# Nanobody substitutions against ferrous iron transport protein A

The target is ferrous iron transport protein A from Cellvibrionales.

Target sequence: MPDTAESTDGPMTLRKLHQGRSGVVSHLTSELSEALATRLTDLGFRVGQRVHCIQQPGFGAPRVYRVNGSTYSLDNQLAEQVVLIDDSTS

Starting nanobody, numbered sequentially along the chain: QVKLEESGGGLVQAGGSLRLSCAASGRTSSIRISGWFRQTPGKERELVAAIRPKNGRTHYADSVKGRFTISRDNAKSTVYLQMNSLKPEDTAVYYCAALDRGSEYFYWGPGTQVTVSS

Co-folded model of the target and the binder:
Amino acid sequence: MPDTAESTDGPMTLRKLHQGRSGVVSHLTSELSEALATRLTDLGFRVGQRVHCIQQPGFGAPRVYRVNGSTYSLDNQLAEQVVLIDDSTS
Amino acid sequence: QVKLEESGGGLVQAGGSLRLSCAASGRTSSIRISGWFRQTPGKERELVAAIRPKNGRTHYADSVKGRFTISRDNAKSTVYLQMNSLKPEDTAVYYCAALDRGSEYFYWGPGTQVTVSS
């Protein structure tokens, strides 16, 4: 029997978002300090917000994201803490 | 140019069930994610459940997994949230939300109150 529908419940994060893809913020993880979570939320990384990855430099360098009309480069450790619903468009 | 209207909210006893409906109109063919968020006074909206219209893939907040089920009826452009085993902590305004191909933010419905009494 071939068809088992794959669950979409697995976590995706900003760190996993490739150039040209987008996702919608689900939540910020508890790994973030309250201060960092507040800062990310103030920048626009908040529940319900679509975020786009616009540049993915090589060698593990931080990716560049667009959110709420502004562009930010986030450290990879920080990007791992922003959980998304993946909704990439092409 | 998507409009959303929720229905089905109300008062229910703890342990009970409630089914919310969200009818979408306008350019519904461009919707990429439909979902439900909830909000209590003084807090931000939190995602409850989401569904991708095209393939039916779902996502749930940890606090509702196993109790809530999101589904949809493409012919009616309607999304449902079946809420079982309700707890007082589920008391909130529930908002239907849709994200279309070109939008940076969710389109929101006006919200429907769900109150779970102990």

All structures and binding effects described here are computed predictions, not experimental measurements.

## 1. p.Arg32Ile/p.Lys54Gly/p.Arg57Lys

The starting binder has no reliable pose from which to read contacts. What happens when Arg32 in its CDR1 loop changes together with Lys54 and Arg57 in CDR2?

Prediction: Binding is expected to weaken. The pose remains uncertain, so no contact explains the decline, and the starting design stays as the parent sequence.

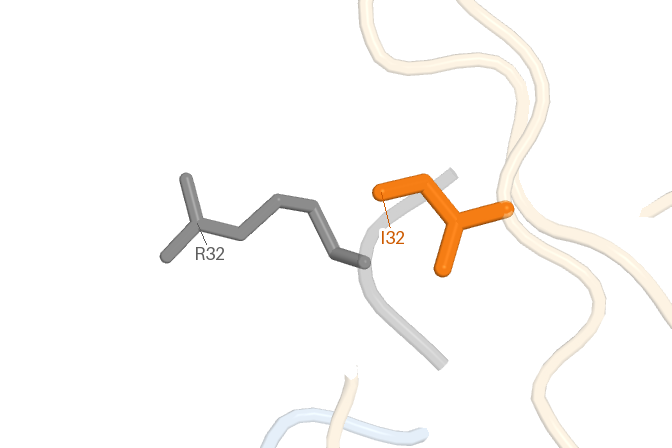
Close-up of p.Arg32Ile, old side chain gray and new orange; target residues, blue in other close-ups, are too distant to appear. Here and below, any dashes link polar atoms that lie close in one sampled model; some don't hold up in repeat predictions, and the text doesn't count them.

## 2. p.Arg52Lys

Binder Arg52, in CDR2, has no assignable partner. Does lysine, with the same charge on a smaller group, make a difference?

Prediction: The substitution is predicted to strengthen binding and enters the parent sequence. Lys52 forms a salt bridge with target Asp86 and hydrogen-bonds to its backbone. A compact amine may fit there better than arginine's broad guanidinium group.

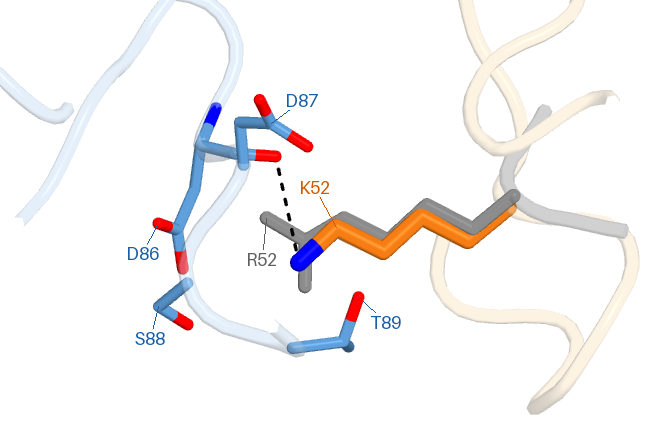
The p.Arg52Lys site with target Asp86, Asp87, Ser88 and Thr89.

## 3. p.Arg32Ile/p.Gly102Asp/p.Tyr105Ala

Binder Arg32 pairs with target Asp87 but lies near the like-charged Arg50. In CDR3, Gly102 has no steady partner, while Tyr105 rests on target Gln49 and hydrogen-bonds to Asn68. What does replacing all three do?

Prediction: The modelled interface deteriorates sharply. No dependable pose remains, leaving the cause unresolved.

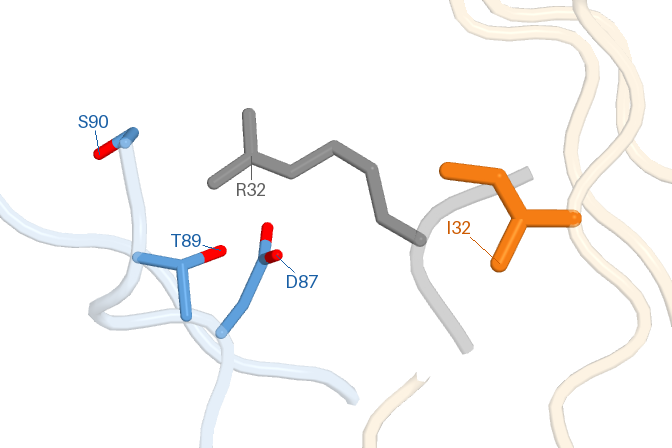
The p.Arg32Ile site with target Asp87, Thr89 and Ser90.

## 4. p.Ile33His/p.Leu99Tyr/p.Phe106Leu

CDR1 Ile33 sits against target Ile85 and Asp87. In CDR3, Leu99 meets target Arg50, and Phe106 covers target Val24 and Gly48. How does reshaping these nonpolar side chains affect the interface?

Prediction: The variant is predicted to impair binding greatly and cannot be placed reliably. Polar rings at positions 33 and 99 may disturb close packing, though neither is tested alone.

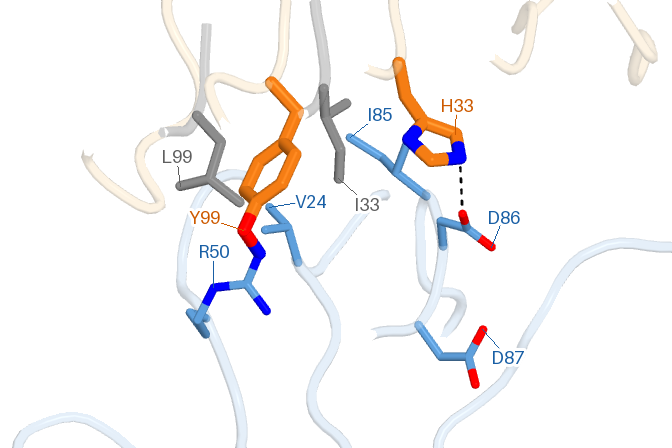
Substitutions p.Ile33His/p.Leu99Tyr with target Val24, Arg50, Ile85 and Asp87.

## 5. p.Ile33Glu

What if binder Ile33, lying against target Ile85 and Asp87, becomes glutamate?

Prediction: This substitution alone is predicted to weaken binding severely, and the pose becomes uncertain. A carboxylate probably makes a poor neighbour for the target's nonpolar Ile85 and repels its Asp87.

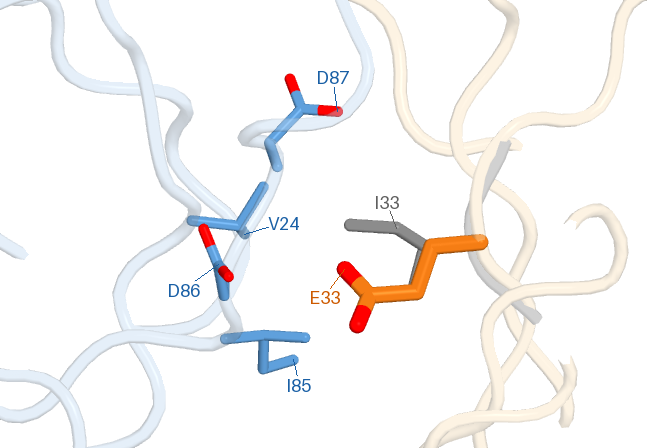
The p.Ile33Glu site with target Val24, Ile85, Asp86 and Asp87.

## 6. p.Leu99Ala/p.Glu104Lys/p.Phe106Arg

CDR3 Glu104 hydrogen-bonds through its backbone to target Gln49 and Arg50, and through its side chain to His52. What follows from reversing its charge while replacing binder Leu99, on target Arg50, and Phe106, on target Val24 and Gly48?

Prediction: The modelled interface deteriorates greatly, with no settled pose. Lost packing and added positive charge near target Arg50 are both plausible causes.

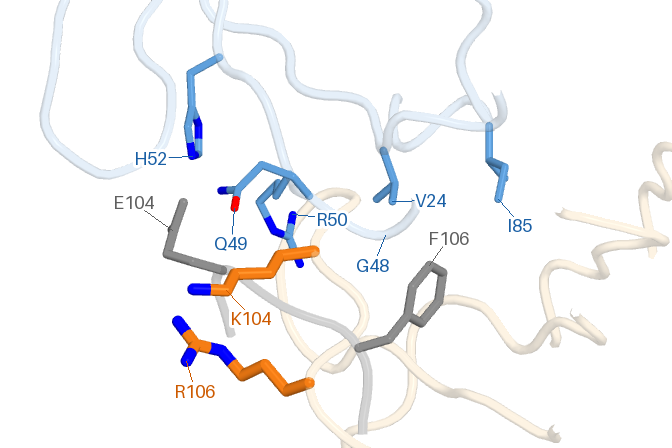
Substitutions p.Glu104Lys/p.Phe106Arg with target Val24, Gly48, Gln49, Arg50 and His52.

## 7. p.Lys52Tyr/p.Ser103Trp/p.Glu104Gln

Binder Lys52 pairs with target Asp86, and the backbones of CDR3 Ser103 and Glu104 bond to target Arg50. How do two aromatic rings and an amide compare?

Prediction: Together they are predicted to impair binding heavily. New contacts cannot be assigned, but tyrosine cannot reproduce lysine's salt bridge, which may contribute.

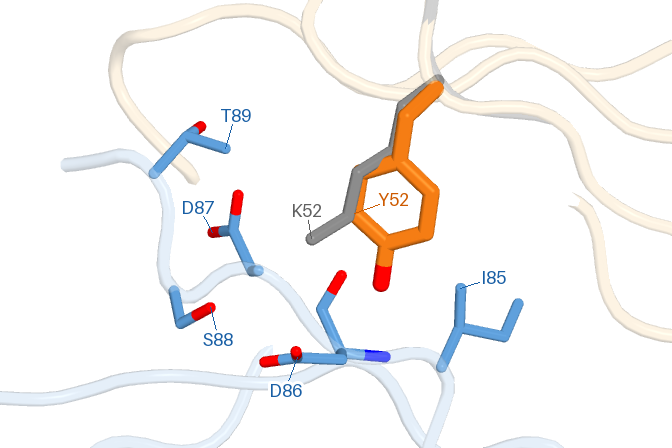
The p.Lys52Tyr site with target Ile85 through Thr89.

## 8. p.Arg32His/p.Lys52Thr/p.Arg101Asp

Binder Arg32 and Lys52 form salt bridges with target Asp87 and Asp86 respectively, while CDR3 Arg101 grazes target Arg50. What does a shift toward negative charge bring?

Prediction: Binding is predicted to weaken markedly, without a trustworthy pose. A poorer charge match to the target's aspartates is one possibility, but the individual effects cannot be separated.

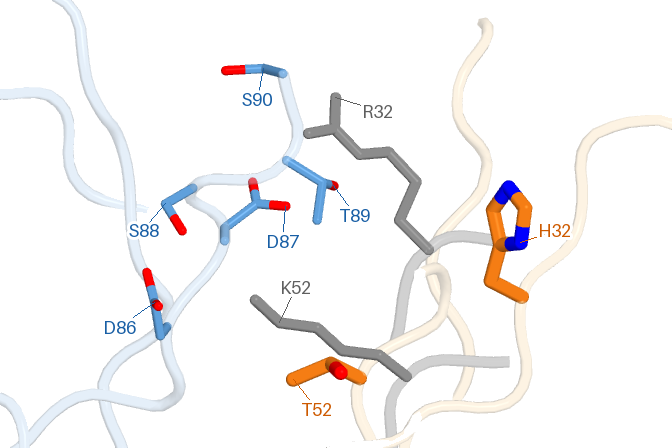
Substitutions p.Arg32His/p.Lys52Thr with target Asp86 through Ser90.

## 9. p.Glu104Ile

Binder Glu104 uses its backbone to reach target Gln49 and Arg50, and its side chain to reach His52. How does isoleucine fare here?

Prediction: The modelled interface deteriorates steeply and the pose is no longer clear. Isoleucine's side chain cannot hydrogen-bond to target His52, and its branching might also disturb the backbone pairing.

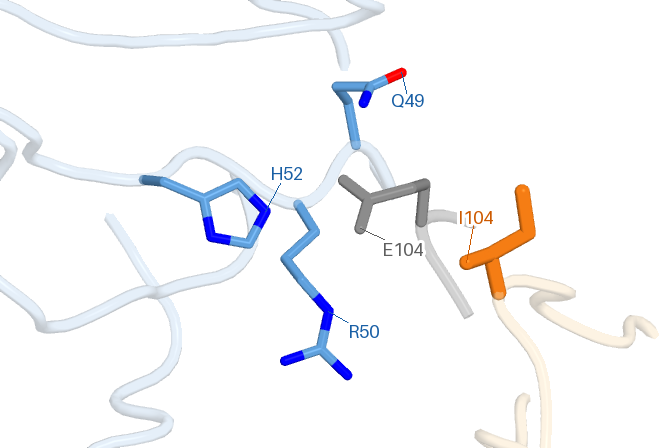
The p.Glu104Ile site with target Gln49, Arg50 and His52.

## 10. p.Arg32Ile/p.Asp100Leu/p.Tyr105Ala

Binder Arg32 bonds to target Asp87 near Arg50, the backbone of CDR3 Asp100 bonds to that same Arg50, and binder Tyr105 contacts target Gln49 and Asn68. What if all three become aliphatic?

Prediction: The combination is predicted to improve binding greatly and becomes the parent sequence. Ile32 rests against target Thr89, Leu100 only brushes target Arg50, and Ala105 still meets target Gln49. Binder Ala50 loses contact with target Ile85.

Relief of repulsion near target Arg50 may help. However, variant 3 shares the substitutions at 32 and 105, so the difference lies in gaining Leu100, keeping Gly102, or both.

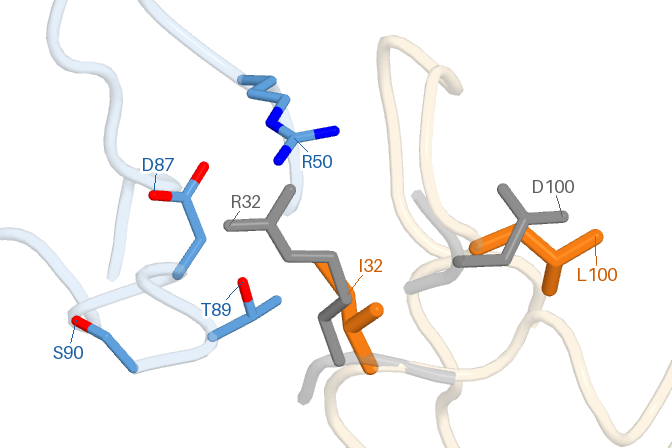
Substitutions p.Arg32Ile/p.Asp100Leu with target Arg50, Asp87, Thr89 and Ser90.

## 11. p.Ser29Phe/p.Gly102Asp/p.Phe106Leu

CDR1 Ser29 has no lasting contact, and binder Gly102 skims target Arg50. Binder Phe106 lies against target Val24, Gly48 and Ile85, pairing backbones with Gly48. What comes of changing them together?

Prediction: The modelled interface improves, and all three substitutions carry forward. Leu106 loses target Ile85 but keeps the other contacts, Asp102 remains marginal to target Arg50, and Phe29 finds no steady partner. The backbone of binder Arg101 gains a hydrogen bond to target Arg50, perhaps reflecting a better-seated loop.

Every substitution from variant 3 is now in the parent sequence, suggesting that their effects depend on context.

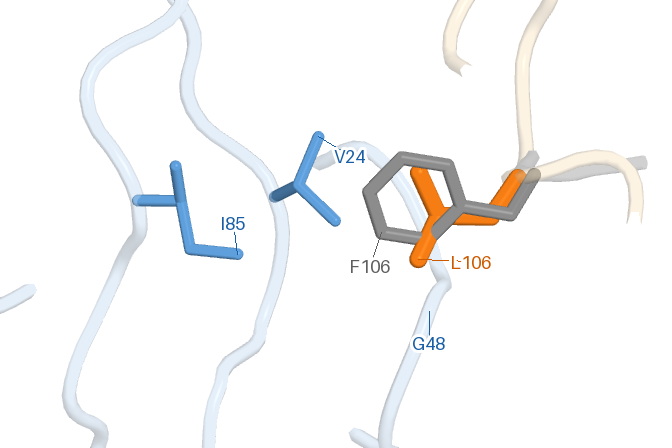
The p.Phe106Leu site with target Val24, Gly48 and Ile85.

## 12. p.Ile33Asn/p.Thr58Ser/p.Leu99Val

Binder Ile33 contacts target Ile85 and Asp87, binder Leu99 now spans target Val24 and Arg50, and CDR2 Thr58 has no regular partner. How do smaller or more polar residues perform?

Prediction: They are predicted to weaken binding substantially, leaving the pose unresolved. Asparagine's polarity and valine's shorter reach could each loosen the packing.

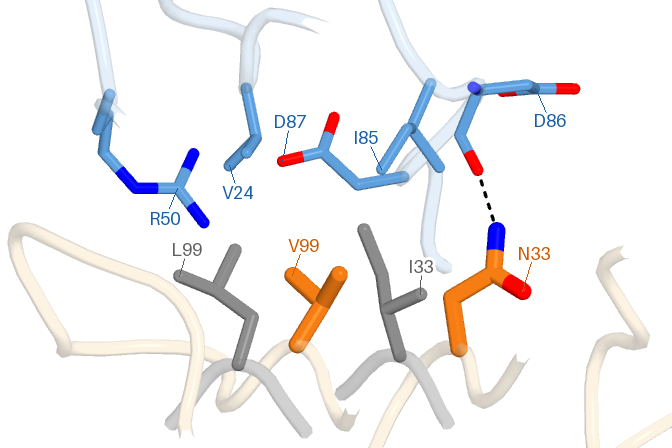
Substitutions p.Ile33Asn/p.Leu99Val with target Val24, Arg50, Ile85 and Asp87.

## 13. p.Thr58Ala/p.Leu99Arg/p.Ser103Asp

Binder Leu99 touches target Val24 and Arg50, and binder Ser103 bonds to that arginine through its backbone. What happens when both gain a charge and the unengaged Thr58 is trimmed?

Prediction: The variant is predicted to impair binding severely, and no clear pose emerges. Arg99 would bring positive charge beside the target's Arg50 and nonpolar Val24, a possible mismatch with both.

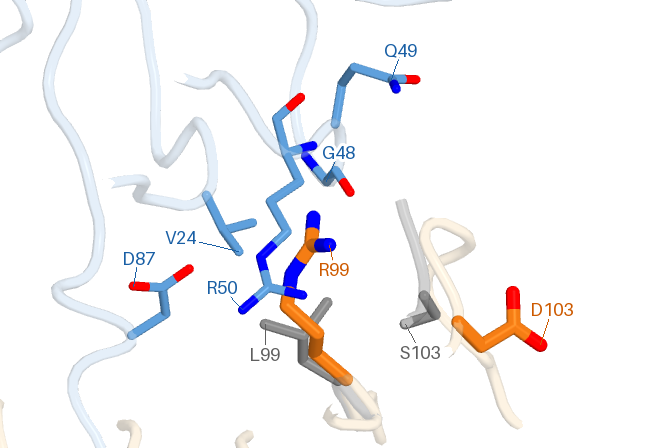
Substitutions p.Leu99Arg/p.Ser103Asp with target Val24, Gln49 and Arg50.

## 14. p.Leu99Phe/p.Ser103Gln/p.Leu106Phe

Binder Leu99 and Leu106 share target Val24, while the backbone of binder Ser103 holds target Arg50. What is the effect of enlarging all three?

Prediction: The modelled interface deteriorates greatly and its geometry is uncertain. Earlier parent sequences accommodate Phe106, so crowding at 99 or 103 seems the likelier cause.

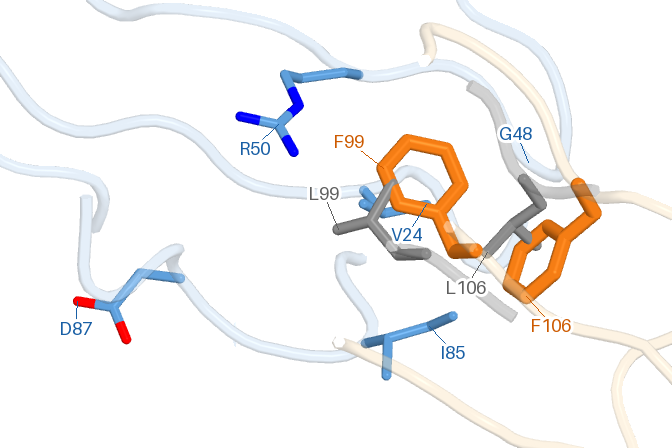
Substitutions p.Leu99Phe/p.Leu106Phe with target Val24, Gly48, Arg50 and Ile85.

## 15. p.Asp102Leu

Binder Asp102 makes only glancing contact with target Arg50. Does a switch to leucine matter?

Prediction: Binding is predicted to weaken sharply. Leu102 has no steady partner, although binder Trp108 gains contact with target Val47. Aspartate may offer longer-range attraction to target Arg50 or suit the loop's turn, but the contacts alone do not explain so large an effect.

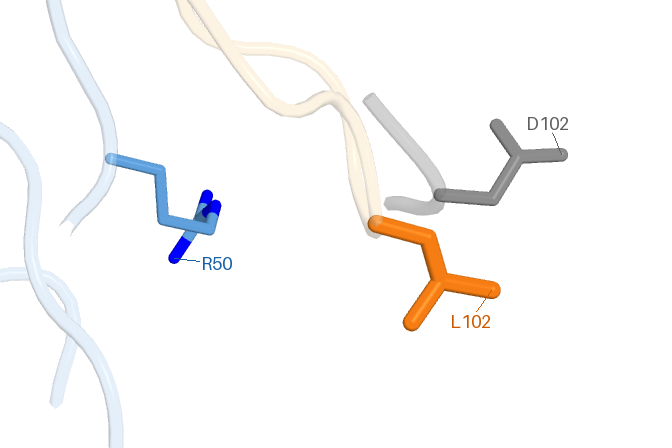
The p.Asp102Leu site with target Arg50.

## 16. p.Ile33Glu/p.Asn55Arg/p.Asp102Asn

Binder Ile33 leans on target Ile85 and Asp87, while CDR2 Asn55 and CDR3 Asp102 lightly touch target Ser90 and Arg50 respectively. What does redistributing charge among them do?

Prediction: It is predicted to impair binding greatly, with no reliable placement. Glu33 beside target Asp87 is a likely contributor, as in variant 5, though the other substitutions may add to it.

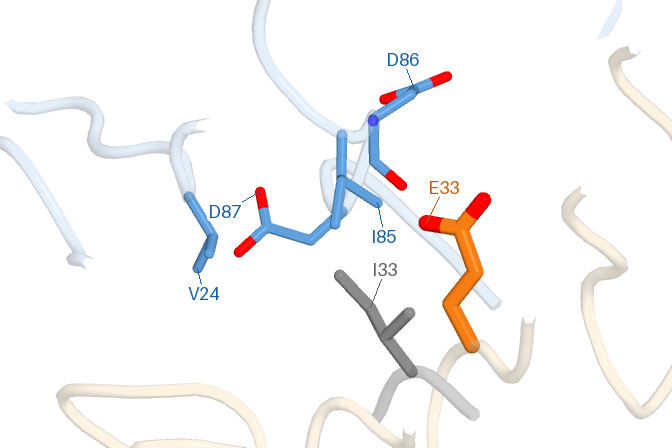
The p.Ile33Glu site with target Val24 and Ile85 through Asp87.

## 17. p.Leu100Asn

Binder Leu100 scarcely reaches target Arg50. How does asparagine, similarly shaped but polar, compare?

Prediction: The modelled interface deteriorates drastically, and the pose is undefined. Direct contacts do not account for this. Leucine may support the shape of CDR3, which would also fit variant 10, where it replaces a polar aspartate.

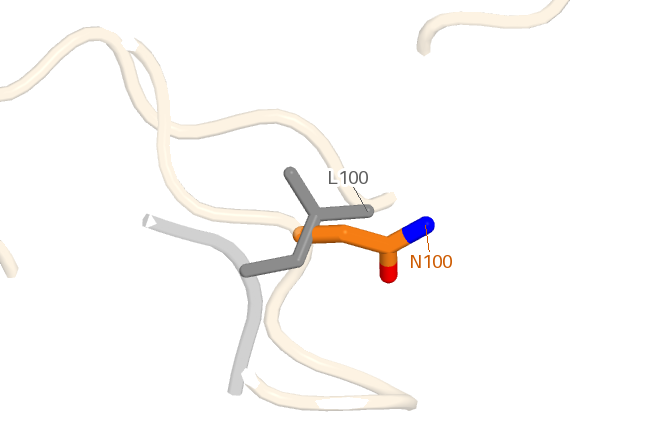
The p.Leu100Asn site, with no target residue near enough to draw.

## What the target wants from a binder

The best design overall is variant 11, which is predicted to bind far more strongly than the start and has a confidently modelled interface. It carries p.Ser29Phe/p.Arg32Ile/p.Arg52Lys/p.Asp100Leu/p.Gly102Asp/p.Tyr105Ala/p.Phe106Leu.

Final sequence: QVKLEESGGGLVQAGGSLRLSCAASGRTFSIIISGWFRQTPGKERELVAAIKPKNGRTHYADSVKGRFTISRDNAKSTVYLQMNSLKPEDTAVYYCAALLRDSEALYWGPGTQVTVSS

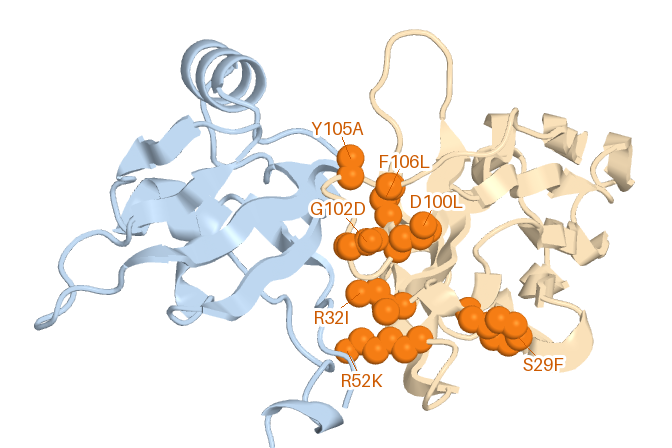
The final complex, target pale blue and binder pale orange, with side chains that differ from the start as orange spheres.

The predictions favor a CDR3 whose backbone hydrogen-bonds along target Gly48 to Arg50, using binder Arg101, Ser103, Glu104 and Leu106. Glutamate suits position 104, where it also bonds to target His52 and forms a salt bridge with target Arg66. In CDR2, lysine is preferred at 52, pairing with target Asp86 and hydrogen-bonding to Ser88.

Around these polar contacts, the predictions favor aliphatic packing: binder Ile33 on target Ile85 and Asp87, Leu99 and Leu106 on target Val24, Ile32 on target Thr89, and Ala105 on target Gln49. Framework Phe37 and Leu47 add contacts with target Val47 and Ile85 respectively. Binder Leu100 and Asp102 are worth keeping despite their minimal contact.

Single substitutions argue most clearly against glutamate at binder position 33, asparagine at 100, leucine at 102 and isoleucine at 104. Combined substitutions suggest, less directly, avoiding a change of size or charge at 99, bulkier residues at 103, and loss of the positive charge at 52.